# Fitting a nanobody to an SHSP domain

A glutamate on a short, charged loop marks this site on a bacterial SHSP domain-containing protein. Beside it lie strands carrying small and hydrophobic side chains.

Target sequence: MRGDPLWWMWAEACEMLRRAERLERHFFVPAAAREQSGWEPPVDVLEANGRIAITVALPGVRREDVGLGIEDDVLVITGERRPPRGLATARLVRMEIPFGRFVRRIRLPPGSWRLLHTEYADGCLSIVMERL

Starting nanobody: DVQLQASGGGSVQAGGSLRLSCVASQNISGYINLGWYRQVPGSQRERVALIFAGEPDYAGSVEGRFTISRDNAKNSIYLQMNNLKPEDSAVYYCRAKSPRTYWGQGTQVTVSS

A model of the two together, with the target as the first chain:
């Protein structure tokens, strides 16, 4: 089982597909070209002591433009990052930070969870969930 | 889907007070982004007050005069408006933002000088 070349090739193909999809969806789509399907903010997820700590990178996103909810056992972060100022009058040299609508979905492990704490600071939404 | 029912608008003299209420059709106690917006004809809807991640946040033009609050037991959001000015006249909309954005139908506030 461990030396199965088909397993290794499958794992490698899955990794290549994830890399390509991530680059295509998250870093190189102008808001005007990528209709409202949205981009996915990067996240960190840590678990310890019956708690899950989630950090969502939302650089330059205003508080009024952020939403959070739980649908079944999925934590959903939504909102919109407004376009950079001066975009209509500037020569575009490089644009790697996505703008427009965003959606990030994070499946919680099995069990009952409650929202213990949230904080929005330094361009990050911090969320702490506690197992009941 | 959540439906929001806004009420409490009306006519008042400058310096007066009104309290707006917004009742949700479903439990919104877990929402982290709730607020009030207002709109005058010919302008875009503007933010008045939010409760975001447990913290109130006010537009500069209403800070110190308006207070946003929520009552999770009643699935309600409130806006206490004191020392009203004629420029506060507008249609006021409550808003709840979760994975989706929900708006109330609006309630008219008219402040006469």

Every structure and shift in binding here comes from computation, not measurement. Residues are numbered sequentially along each chain, not by an antibody scheme. Each candidate makes replacements in the parent, the best binder so far, and they carry forward only if it becomes the new parent.

## 1. Positions 53 and 99

What happens with histidine in place of Ala53 in CDR2 and glutamine in place of Pro99 in CDR3? The candidate is predicted to bind worse. Ala53 lay against the target's Thr118, and Pro99 against its Gly69 and Val76. No reliable pose emerges to show which replacement is responsible.

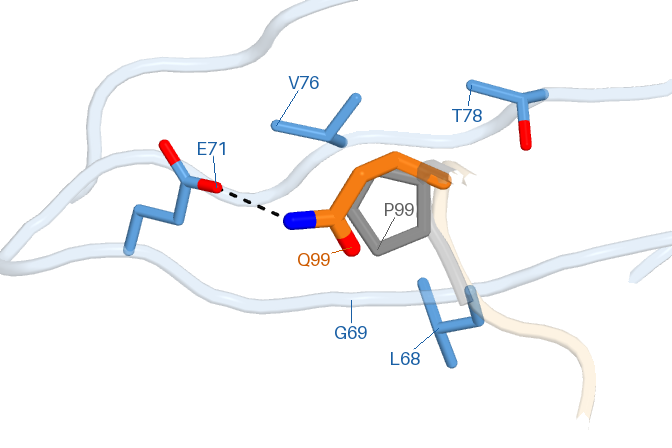
Glutamine (orange) in place of Pro99 (gray), with target residues including Gly69, Val76 and Thr78 in blue. The close-ups each come from a single predicted structure, whose polar contacts are dashed; the text counts only contacts that most of the models share.

## 2. Position 99

How does alanine in place of Pro99 fare? It comes out ahead in the prediction and becomes the parent. Alanine loses the target's Gly69 but keeps the contact with Val76 and the backbone hydrogen bond to Thr78. These contacts do not explain the gain; release from proline's rigid ring may help.

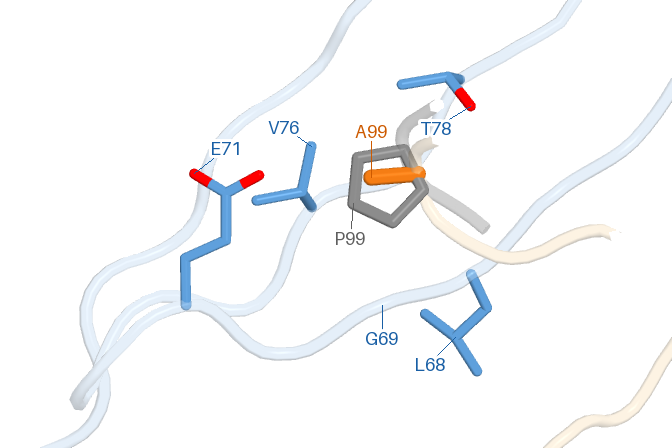
Alanine in place of Pro99, near the target's Gly69, Val76 and Thr78.

## 3. Position 33

What about glycine in place of Asn33 in CDR1? The modelled interface deteriorates. Asparagine hydrogen-bonded to the target's backbone at Arg63 and Val66, whereas glycine makes no lasting contact. New contacts from the binder's Ile32 and Ser98 apparently cannot compensate.

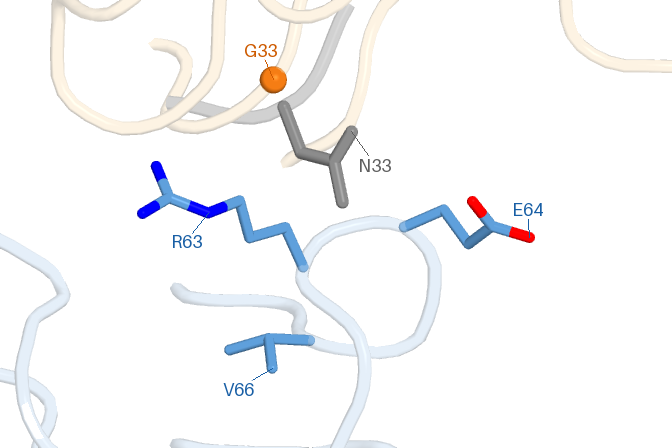
Glycine in place of Asn33, near the target's Arg63, Glu64 and Val66.

## 4. Positions 32 and 52

What follows from valine in place of Ile32 in CDR1 and proline in place of Phe52 in CDR2? Predicted binding is far worse. Ile32 touched the target's Leu68 and Thr118, and Phe52 its Arg63, Val66 and Tyr120. Losing the aromatic ring may matter, but the replacements come together and the new pose is uncertain.

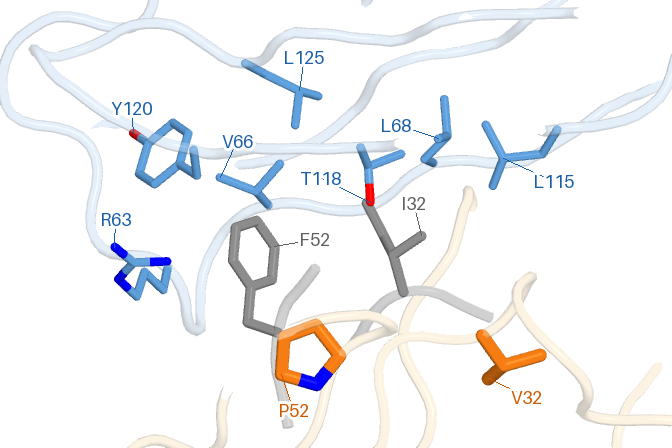
Proline in place of Phe52 and valine in place of Ile32, laid onto the parent's pose near the target's Arg63, Leu68 and Tyr120.

## 5. Positions 98 and 99

How does CDR3 take methionine in place of Ser98 and glycine in place of Ala99? The calculation strongly disfavors the pair. Ser98 only grazed the target, while Ala99 met its Val76 and Thr78. With no dependable pose, added bulk and a looser backbone both remain possible causes.

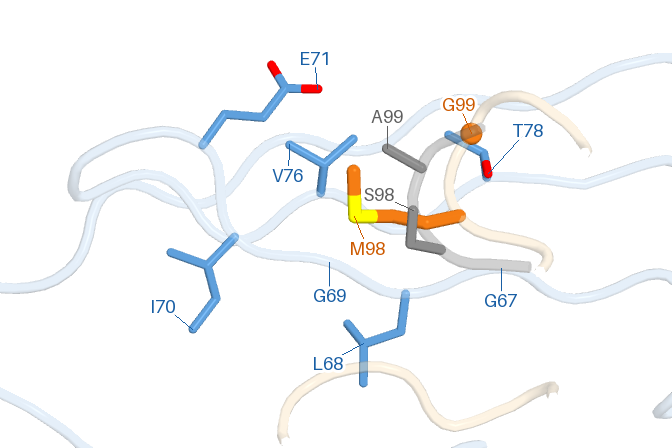
Methionine in place of Ser98 and glycine in place of Ala99, near the target's Leu68, Val76 and Thr78.

## 6. Positions 32 and 50

What comes of threonine in place of Ile32, with phenylalanine in place of Leu50 in CDR2? Predicted binding is about the same, so the parent stays. The smaller, polar threonine only brushes the target's Leu68 and Thr118, while phenylalanine keeps Glu64 and adds Arg63. The binder's Asp57 also gains a salt bridge to that arginine, so gains and losses may cancel.

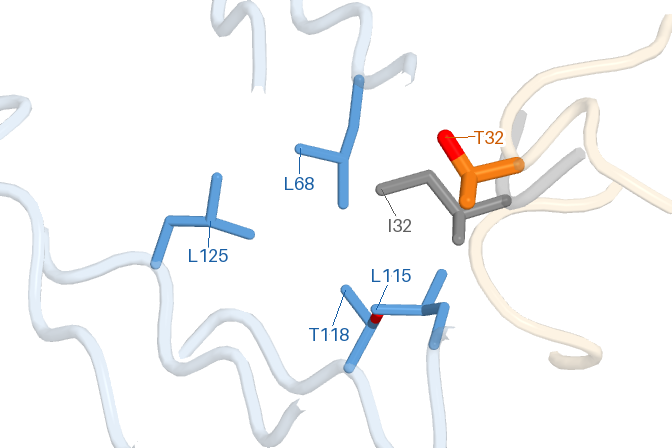
Threonine in place of Ile32, near the target's Leu68, Leu115 and Thr118.

## 7. Positions 53 and 97

And tyrosine in place of Ala53, with leucine in place of Lys97 in CDR3? The prediction is roughly level, and neither is kept. Tyrosine retains the target's Thr118, reaches Leu115 and His117, and hydrogen-bonds to the Leu116 backbone. Leucine covers the target's Asp65, Val66 and Gly67 as lysine did. Extra contacts need not bring a net gain.

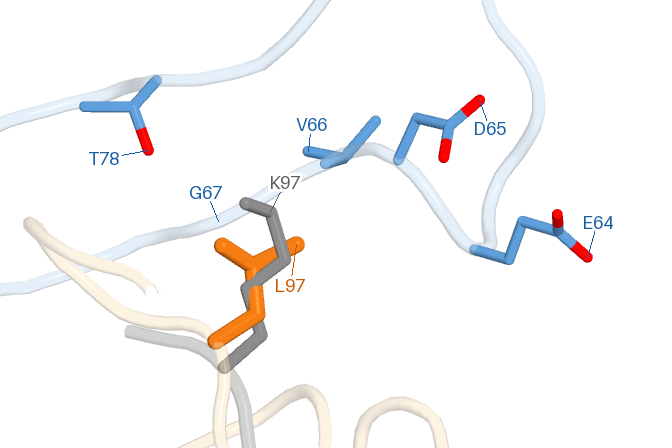
Leucine in place of Lys97, near the target's Asp65, Val66 and Gly67.

## 8. Positions 53 and 98

What do isoleucine in place of Ala53 and alanine in place of Ser98 bring? The modelled interface improves, giving a new parent. The larger hydrophobic side chain extends beyond the target's Thr118 to Glu119 and Tyr120. Ala98 takes over the backbone hydrogen bond to the target's Thr78 from Ala99, which now meets the target's Glu71. The binder's Glu55 also gains a salt bridge to the target's Arg63. Either replacement could contribute.

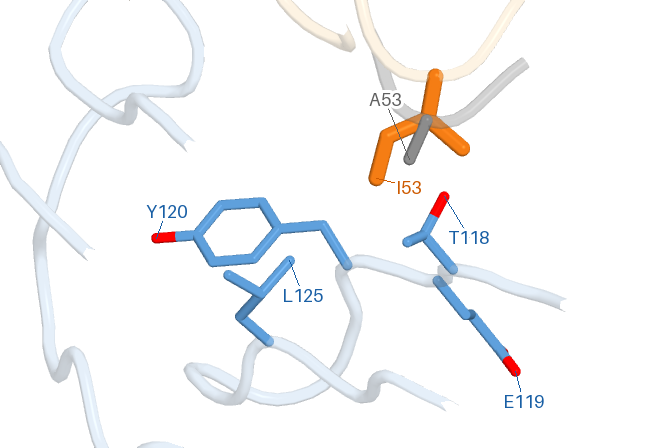
Isoleucine in place of Ala53, near the target's Thr118, Glu119 and Tyr120.

## 9. Positions 30 and 52

Where do aspartate in place of Gly30 in CDR1 and alanine in place of Phe52 lead? The candidate comes out far behind in the prediction. Gly30 skimmed the target's Leu115, a neighbor unlikely to welcome charge, and alanine lacks the ring that met the target's Val66 and Tyr120. Both explanations are tentative, since the pose is unresolved.

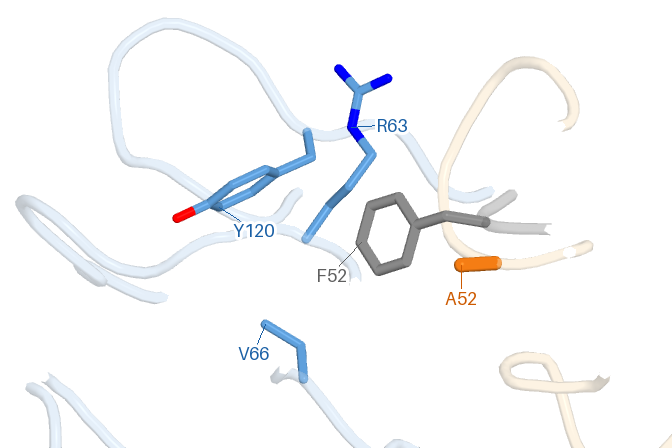
Alanine in place of Phe52, near the target's Arg63, Val66 and Tyr120.

## 10. Position 52

What does tyrosine in place of Phe52 do? It is predicted to impair binding severely, and the binder cannot be placed with confidence. Only a hydroxyl is added, which suggests that the space among the target's Arg63, Val66 and Tyr120 closely fits an unsubstituted, nonpolar ring.

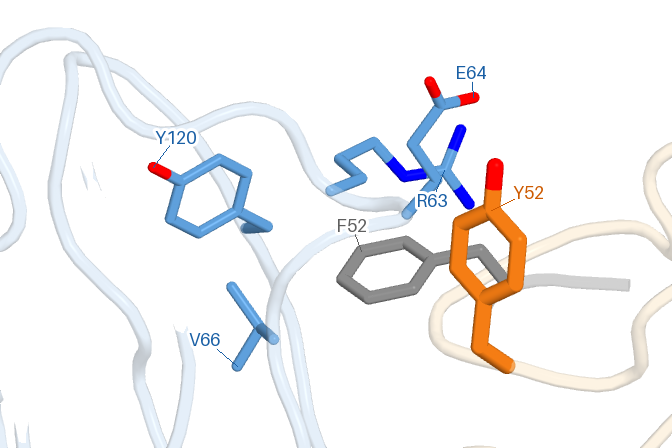
Tyrosine in place of Phe52, near the target's Arg63, Val66 and Tyr120.

## 11. Positions 97 and 99

How about asparagine in place of Lys97 and glycine in place of Ala99? This candidate is predicted to bind far worse. Lysine stretched along the target from Asp65 to Gly67, and alanine rested on its Glu71 and Val76. Shorter side chains may sacrifice that packing, though no trustworthy pose confirms it.

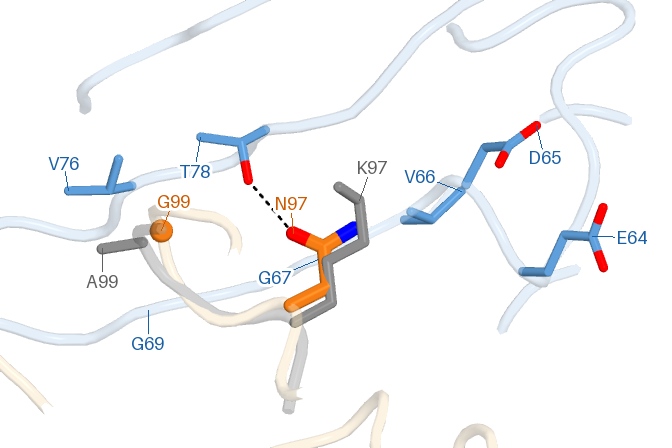
Asparagine in place of Lys97 and glycine in place of Ala99, near the target's Asp65, Val66 and Val76.

## 12. Positions 52 and 99

What results from aspartate in place of Phe52 and valine in place of Ala99? Predicted binding falls sharply, leaving no clear pose. Aspartate puts charge where a ring met the target's Val66 and Tyr120, and valine adds branching where alanine met its Val76. The sensitivity of position 52 makes aspartate a suspect, without clearing valine.

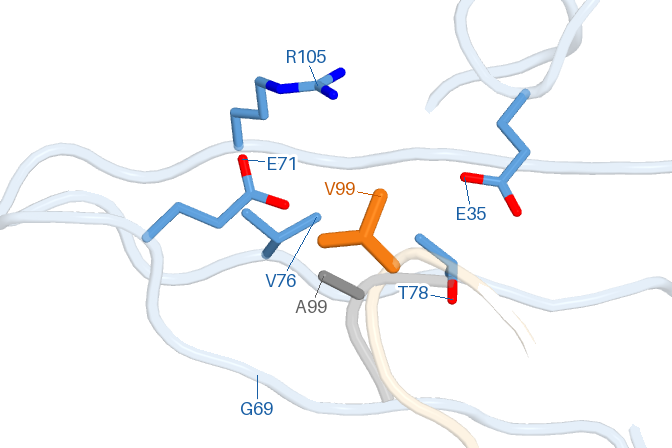
Valine in place of Ala99, near the target's Glu71, Val76 and Thr78.

## 13. Positions 30 and 57

What changes with asparagine in place of Gly30 and, in CDR2, glutamate in place of Asp57? Together they are predicted to improve binding, and both enter the parent. Asparagine settles against the target's Ile70 and Leu115, where glycine made scant contact. Asp57 had no stable partner, but glutamate, one carbon longer, forms a salt bridge with the target's Arg63. Their separate shares are unknown.

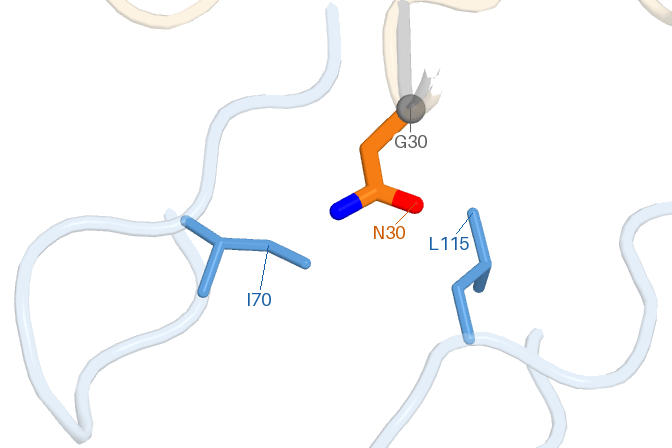
Asparagine in place of Gly30, near the target's Ile70 and Leu115.

## 14. Positions 53 and 55

How does CDR2 respond to asparagine in place of Ile53 and leucine in place of Glu55? The calculation disfavors this candidate. Asparagine hydrogen-bonds to the target's Thr118 but gives up Glu119 and Tyr120, while leucine loses glutamate's faint contact with the target's Arg63. Polar bonds may be a poor exchange for broader packing here.

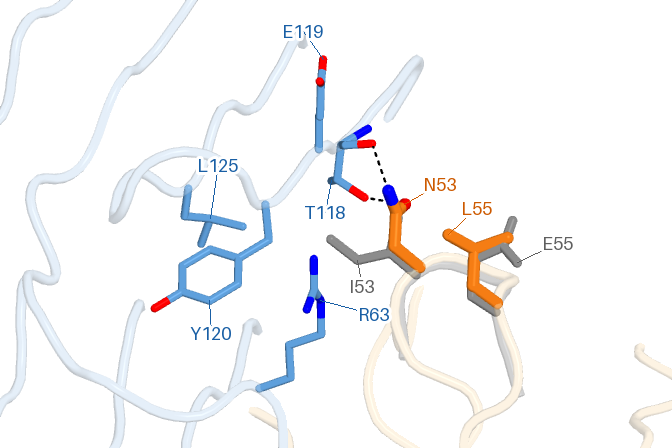
Asparagine in place of Ile53 and leucine in place of Glu55, near the target's Arg63, Thr118 and Tyr120.

## 15. Positions 33 and 99

What of serine in place of Asn33 and leucine in place of Ala99? The modelled interface deteriorates greatly. Leucine adds contacts with the target's Leu68 and Gly69, but serine loses the hydrogen bonds to its backbone at Arg63, Glu64 and Val66. The salt bridge from the binder's Arg47 to Glu64 also goes. Like glycine, serine may be too short, although leucine could share the blame.

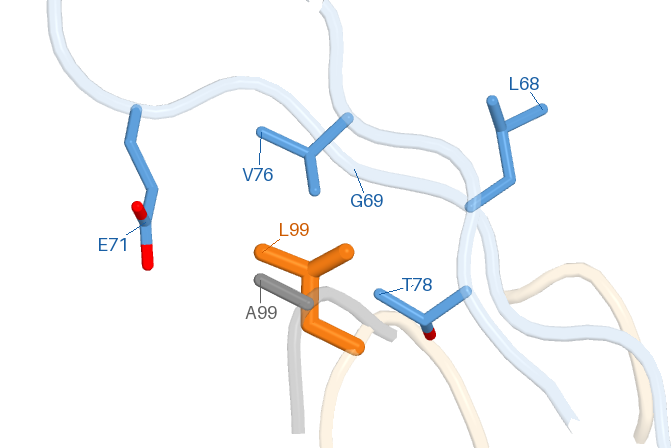
Leucine in place of Ala99, near the target's Leu68, Gly69, Glu71 and Val76.

## 16. Positions 53 and 99

What if starting residues return, with alanine in place of Ile53 and proline in place of Ala99? The pair comes out far behind in the prediction. Position 53 no longer reaches the target's Tyr120. Proline trades the target's Glu71 for Gly69 and a backbone hydrogen bond to Thr78.

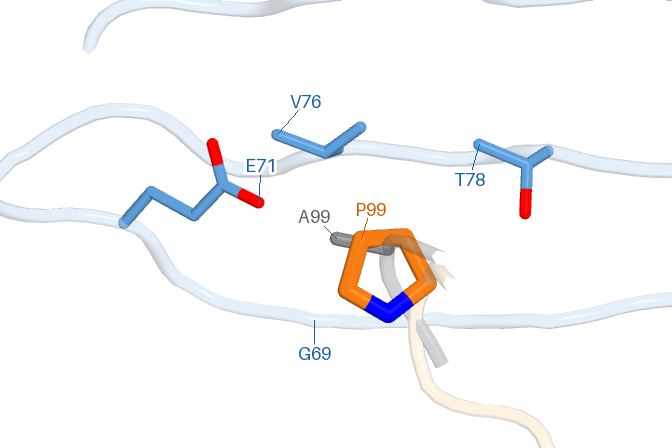
Proline in place of Ala99, near the target's Gly69, Glu71, Val76 and Thr78.

## 17. Position 99

And proline in place of Ala99 alone? It is predicted to bind worse than the parent. Proline touches more of the target, including Leu68 and Gly69, and hydrogen-bonds through its backbone to Thr78, but the binder's Ala98 loses its own bond there. The setback is milder than the previous candidate's, suggesting that Ile53 helps in its own right.

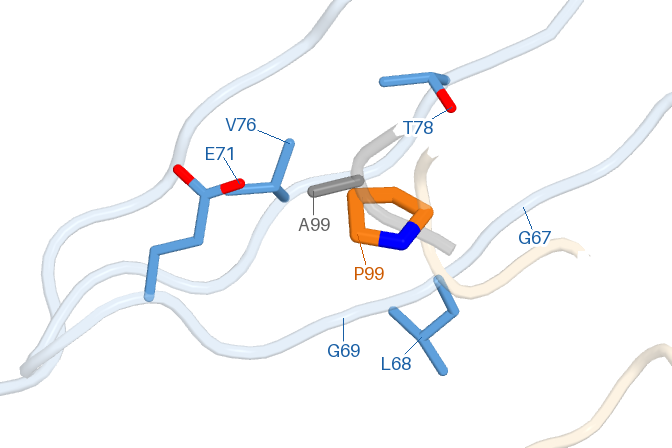
Proline in place of Ala99, near the target's Leu68, Gly69, Val76 and Thr78.

## The resulting design

Candidate 13 is the best overall, with a confidently modelled interface and far better predicted binding than the start. Its replacements are Asn30, Ile53, Glu57, Ala98 and Ala99.

Final sequence: DVQLQASGGGSVQAGGSLRLSCVASQNISNYINLGWYRQVPGSQRERVALIFIGEPEYAGSVEGRFTISRDNAKNSIYLQMNNLKPEDSAVYYCRAKAARTYWGQGTQVTVSS

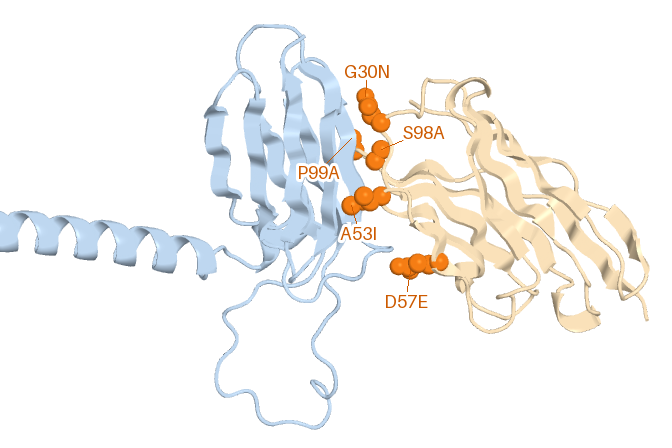
The whole final complex, with the target pale blue, the binder pale orange and side chains that differ from the start as orange spheres.

The predictions favor a binder anchored on the target's charged loop, with asparagine at 33 bonding to its backbone and phenylalanine at 52 against the target's Arg63, Val66 and Tyr120. The binder's Arg47, Leu50 and Arg95 surround the target's Glu64, and its Lys97 runs along the neighboring residues, though none is tested alone.

Around that core, the calculation prefers hydrophobic isoleucine at 53 and small alanine at 99. Alanine at 98, asparagine at 30 and a salt-bridging glutamate at 57 are favored too, but only as members of pairs. The predictions argue against altering Phe52, even to tyrosine, shortening Asn33, or restoring proline at 99.